The target was the ribonuclease VapC from Pseudomonadota: MVKPLFDTNVLVDYLNAVPEARTELQRYTEKAISIITWMEVMVGVNQDLEAATRSFLSGFDLIGVDERIAERAVSLRRNHRIKLPDAIIRATAQVHAMLLVTRNIRDFPAGDPGIRAPYKL

The starting binder was a nanobody (VHH): QLQLQESGPGLVKPSETLSLTCTVSGGSVGFIFAIWGWIRQPPGKGLEWIGHIIASGKAKYNPSLENRVTISVDTSKNQFSLKLSSVTAADTAVYYCARLNVLNLEISHRGQGTLVTVSS

In silico complex, binder last:
């Protein structure tokens, strides 16, 4: 089974009790997030949820940005006009041979077979 | 699927305590990331945030009301509640319970609302 790297919007959907996000997270025993996703979730959540959110995020393999990911993200940004945070997330999945799981496929290059969009809201 | 229903007296005397309960179905009030809010709309005015609470019992209140308001959670009944003490005619409003978005505190789900009139 290919290891998933979850995009920020799926994690936020889970926090907002979206059942499809819970189902998608439960499909996998091992799962990862980019450090970008970690930062976006932690910056965005209500301050009183911070401790619980840290505990939730600790259940994911956290992947930082090394030179390989940075180089790939630059290429993605240049070639596909996607926002730099999204380029880093996609690059992380590509470098680590992971399946990028996102609700909003429009944030990423069209027709990318390494991207799964399991539900719409 | 998630449903919220306000209940409580529709008429409250001045100086007494307004007490409302929100019953949650299709979800758990105890979900650790859930933010449960109380909001009101006085006649002819916009929505006013009263306060919110998370499952741990930590609450935050509108500073204009904080001396008179308590929000609490009862996970055994899957309910959360509002008490607003020392009411006046200015507290007459439609009261709503709500589930709030974890990022921006916008209303994601809301009850139908219940009118509470403060009158002798």

Residues are numbered sequentially along each chain, not by an antibody scheme. All structures and changes in binding were computed, and none was measured.

The site was mostly helical. From the binder's CDR1, F33 lay against target Y14, L15, A52, T53 and F56, while F31 met target Y14 and A17, I32 met A52, and I35 met N46 and L49. In CDR2, binder I54, K58 and K60 gathered around target D48, both lysines forming salt bridges. In CDR3, binder V102 touched target L15, N16 and L49 and made backbone hydrogen bonds with N16 and N46, while binder L103 rested on target V12, G44 and V45.

## Round 1: position 103

L to N at position 103, in CDR3, ranked about level with the starting design. The asparagine kept contact with target V12 and gave up G44 and V45 for a hydrogen bond to N16. Elsewhere, binder N101 settled against target N16, and binder F33 lost target Y14. Gains and losses may have cancelled, and L103 stayed.

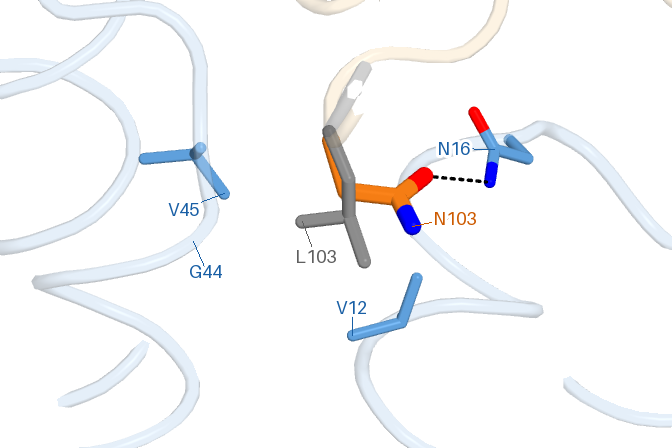
L to N at position 103, with the old side chain in gray, the new one in orange, and target V12, N16, G44 and V45 in blue. Each close-up shows one of several predicted models, with close polar atoms joined by dashes; the description keeps to bonds found in a majority of the models.

## Round 2: position 54

With I to R at position 54, in CDR2, the design ranked far worse. Isoleucine had leaned on target D48, whereas the arginine variant could not be placed reliably. An arginine near an aspartate looks attractive, but it may have crowded a region already holding binder K58 and K60.

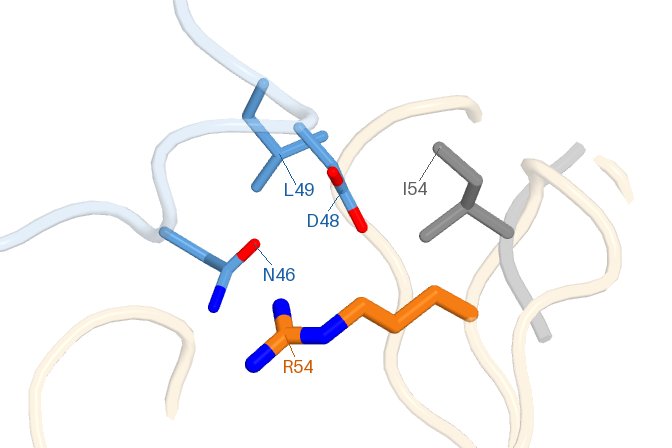
I to R at position 54, beside target N46, D48 and L49.

## Round 3: position 31

F to M at position 31, in CDR1, scored far below the starting design. The ring had lain against target Y14 and A17. A flexible methionine may replace that flat surface poorly, though the modelled complex was too uncertain to show its contacts.

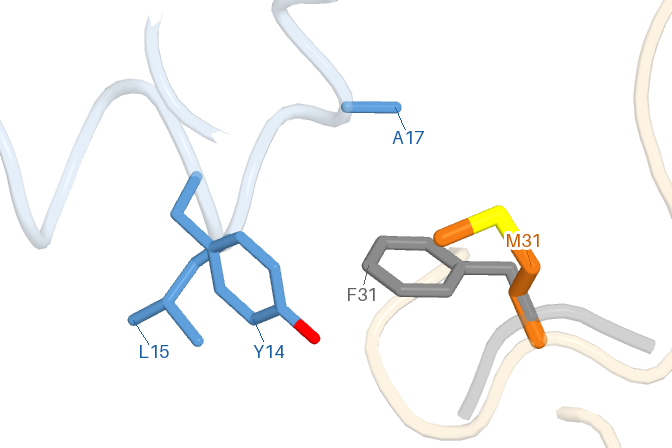
F to M at position 31, with target Y14, L15 and A17.

## Round 4: position 101

Predicted affinity rose with N to L at position 101, in CDR3. Asparagine had only grazed target N16, and leucine packed against it. The added packing seems to have outweighed the losses nearby: binder I35 left target N46, and binder V102 lost both target L49 and its backbone hydrogen bond with N46. This design became the running best.

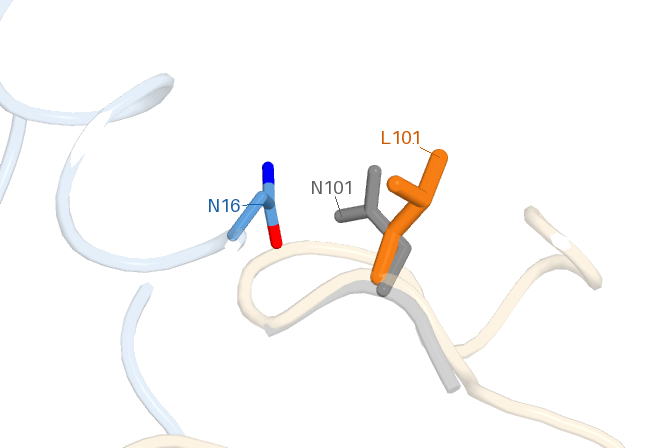
N to L at position 101, next to target N16.

## Round 5: position 60

K to Y at position 60, in CDR2, was predicted to bind far worse than the running best. Tyrosine replaced the salt bridge to target D48 with hydrogen bonds to N46 and D48, and binder I35 and I54 both lost contact with target L49. Neutral hydrogen bonds apparently could not make up for the lost charge pair and packing.

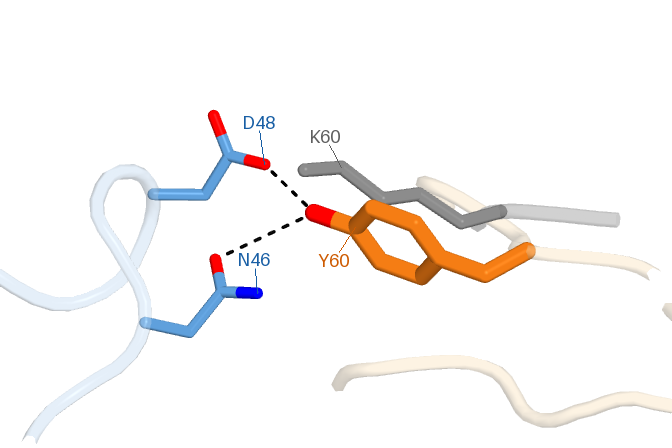
K to Y at position 60, with target N46 and D48.

## Round 6: position 100

After L to K at position 100, in CDR3, predicted affinity fell sharply. Both residues merely brushed target N16, so the contacts did not explain the drop. Leucine may help support the binder's own loop, and it was retained.

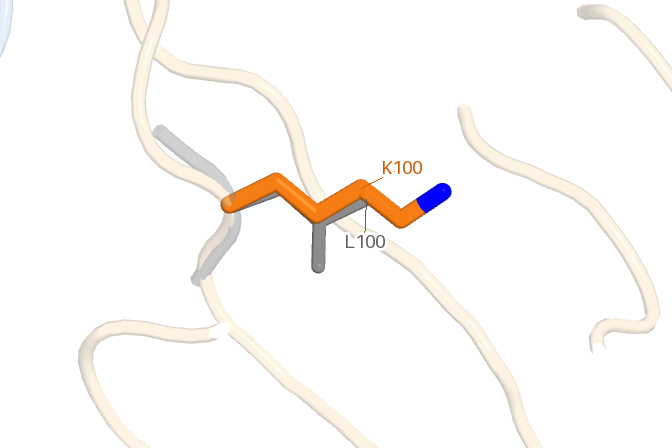
L to K at position 100, with no target residue near enough to be drawn.

## Round 7: position 31

F to I at position 31 ranked worse than the running best. Unlike the ring on target Y14 and A17, isoleucine held no consistent contact. Binder I32 also lost target A52, and binder F33 lost Y14, although binder H52 gained a hydrogen bond to target N46. The shorter, branched side chain seems to have loosened the surrounding CDR1 packing.

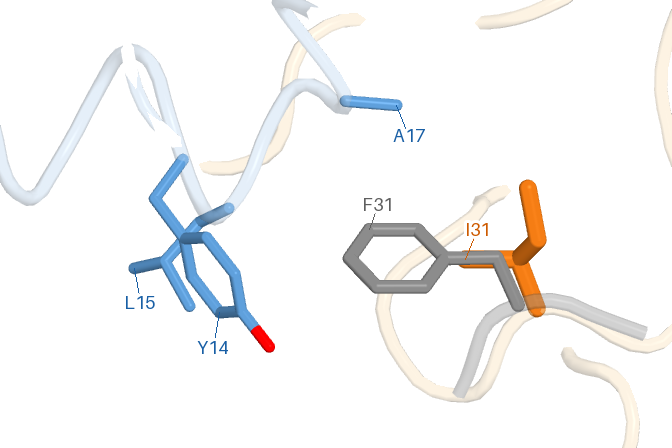
F to I at position 31, near target Y14, L15 and A17.

## Round 8: position 31

F to M at position 31, now on the design carrying L101, scored below the running best. Methionine reached target A17 but not Y14. As with isoleucine, binder H52 gained a hydrogen bond to target N46, while binder I32 and F33 lost target A52 and Y14, respectively. Hydrophobicity alone appeared insufficient here.

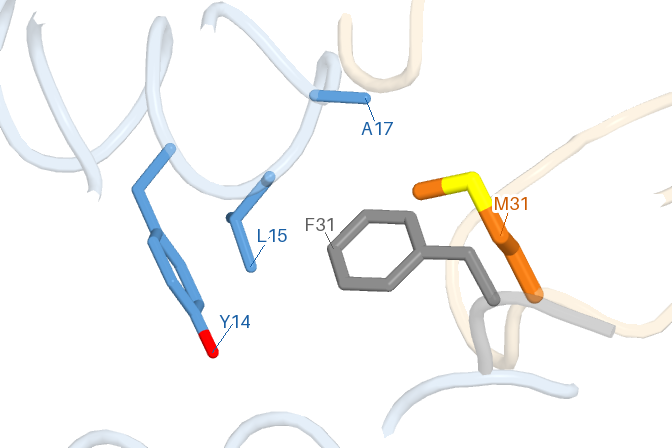
F to M at position 31, shown against target Y14, L15 and A17.

## Round 9: position 60

K to R at position 60 was predicted to bind better. Arginine formed a salt bridge with target D48 just as lysine had, so no new partner accounted for the gain. Its broad guanidinium group may meet the carboxylate with better geometry. R60 joined L101 in the running best.

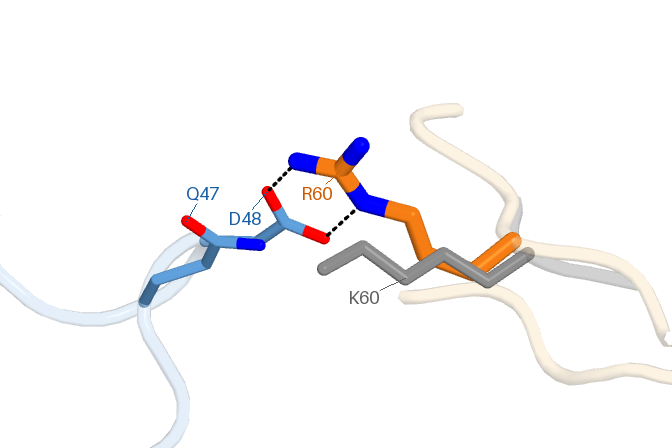
K to R at position 60, beside target Q47 and D48.

## Round 10: position 33

The design with F to M at position 33, in CDR1, ranked far worse. Phenylalanine had spanned target Y14, L15, A52, T53 and F56, and no dependable binding arrangement emerged with methionine. The slimmer side chain probably could not fill this largely hydrophobic patch.

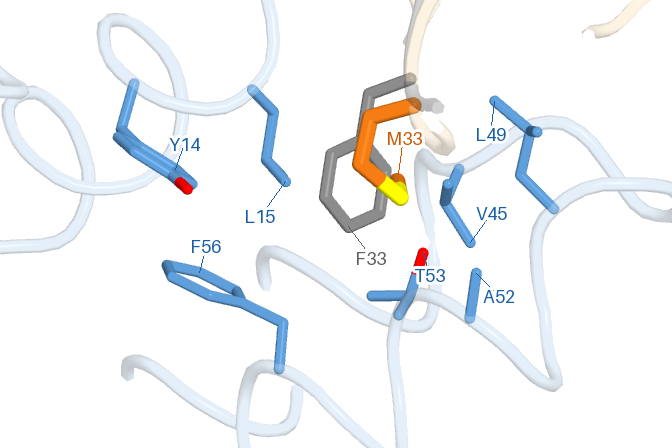
F to M at position 33, among target Y14, L15, A52, T53 and F56.

## Round 11: position 31

Predicted affinity fell when F to M at position 31 was made alongside R60 and L101. Here the ring had touched target Y14, L15 and A17, and methionine kept only A17. Binder I32 lost target A52, and binder F33 lost Y14 and F56. New contacts from binder I35 to target N46 and binder R60 to target Q47 evidently did not compensate.

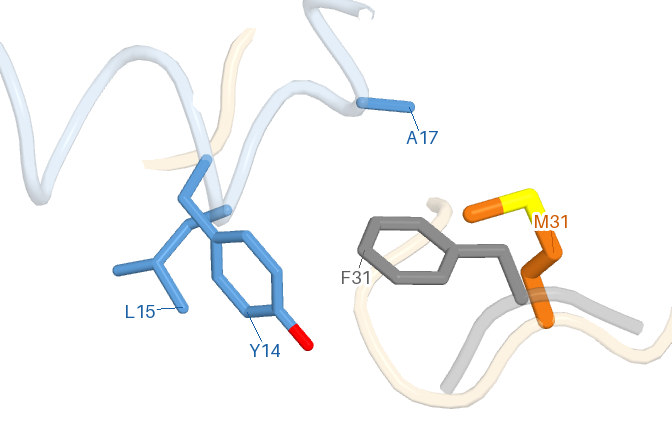
F to M at position 31, with nearby target Y14, L15 and A17.

## Round 12: position 99

R to L at position 99, in CDR3, scored above the running best. Arginine had hydrogen-bonded to the backbone of target N16, while leucine only skimmed N16 and A17, so the contacts offered no clear reason for the gain. Partly burying the charge may have cost more than the bond returned. L99 was carried forward with R60 and L101.

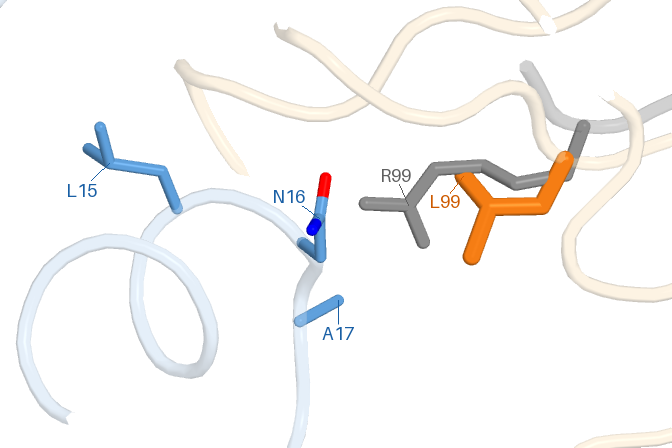
R to L at position 99, near target L15, N16 and A17.

## Round 13: position 33

F to R at position 33 brought a steep fall in predicted affinity. The ring had covered the patch around target L15 and F56, and the arginine variant yielded no trustworthy placement. A charge is probably costly against that surface, and the earlier methionine result suggested that shape mattered too.

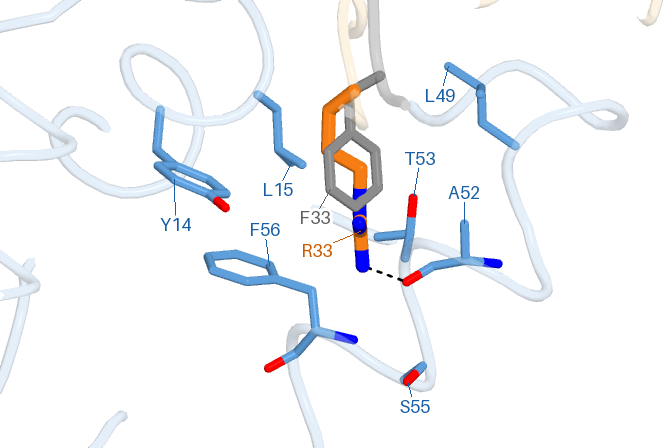
F to R at position 33, facing target Y14, L15, A52, T53 and F56.

## Round 14: position 103

L to I at position 103 left the ranking essentially unchanged. Contact shifted from target V12 and G44 to G44 and V45, and binder V102 recovered target L49 and its backbone hydrogen bond with N46. As in round 1, the position seemed able to trade contacts at little cost. The running best kept L103.

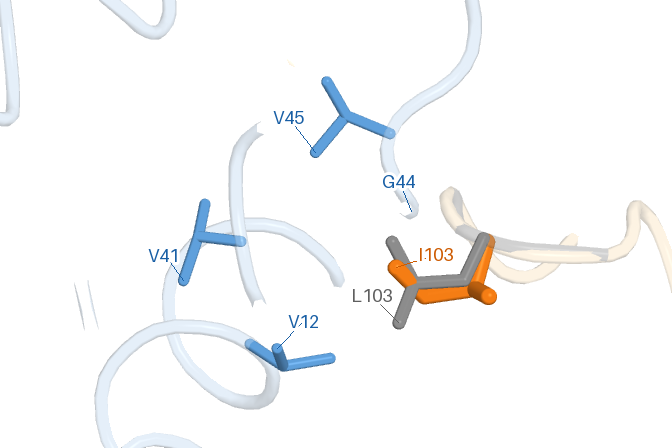
L to I at position 103, with target V12, V41, G44 and V45.

## Round 15: position 32

With I to L at position 32, in CDR1, predicted affinity held roughly steady. Both isomers rested on target A52, suggesting that this small contact was insensitive to where the side chain branched. The substitution was not kept.

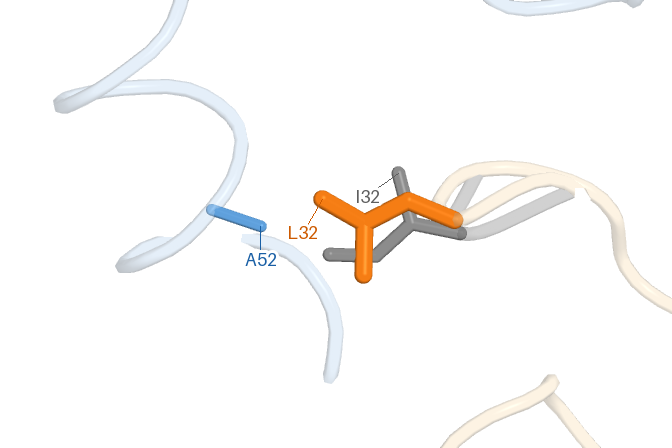
I to L at position 32, next to target A52.

## Round 16: position 60

R to L at position 60 ranked worse than the running best. Leucine lost the salt bridge to target D48 and found no lasting contact of its own. Binder K58 regained a salt bridge with D48, and binder L103 picked up target V45, but these apparently did not replace a positive charge at position 60.

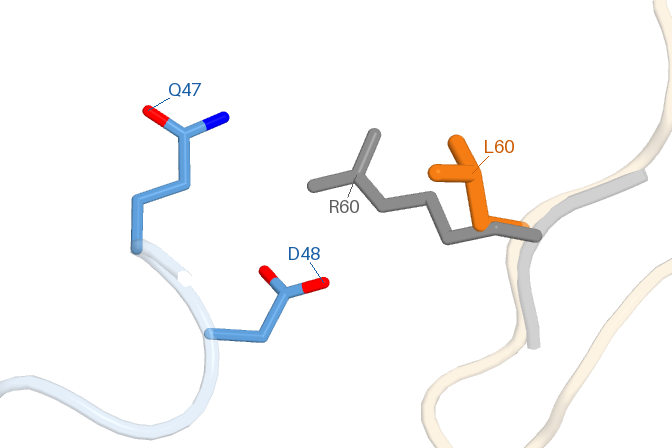
R to L at position 60, near target Q47 and D48.

## The resulting design

The best design overall came from round 12: QLQLQESGPGLVKPSETLSLTCTVSGGSVGFIFAIWGWIRQPPGKGLEWIGHIIASGKARYNPSLENRVTISVDTSKNQFSLKLSSVTAADTAVYYCALLLVLNLEISHRGQGTLVTVSS

It carried K to R at position 60, R to L at position 99 and N to L at position 101. It ranked far better than the starting design, and its interface was predicted with confidence.

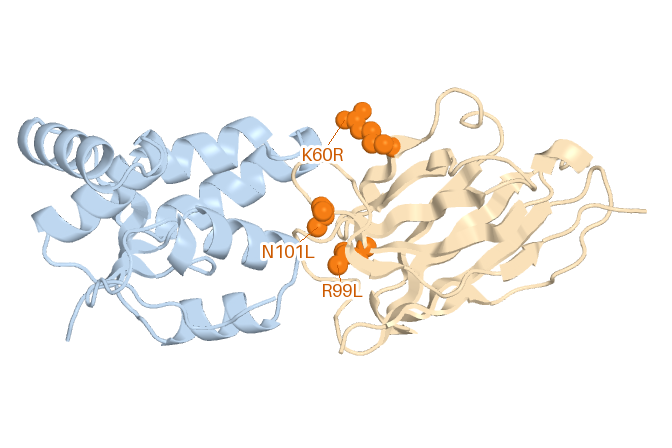
The whole final complex, with the target in pale blue, the binder in pale orange, and side chains that differ from the start as orange spheres.

## What the target favored

The predictions favored phenylalanine at binder positions 31 and 33, the first against target Y14 and A17 and the second across Y14, L15, A52, T53 and F56. Opposite target D48, they favored a positive charge at binder position 60, with arginine ahead of lysine. Near target N16, they preferred leucine at binder positions 99, 100 and 101 to the charged or polar alternative seen at each, while binder V102, never varied, supplied a backbone hydrogen bond. Binder positions 32 and 103 tolerated the substitutions tried.

By the same predictions, the changes to avoid were replacing either CDR1 ring with a nonaromatic side chain, removing the charge at position 60, and introducing arginine at 54 or lysine at 100.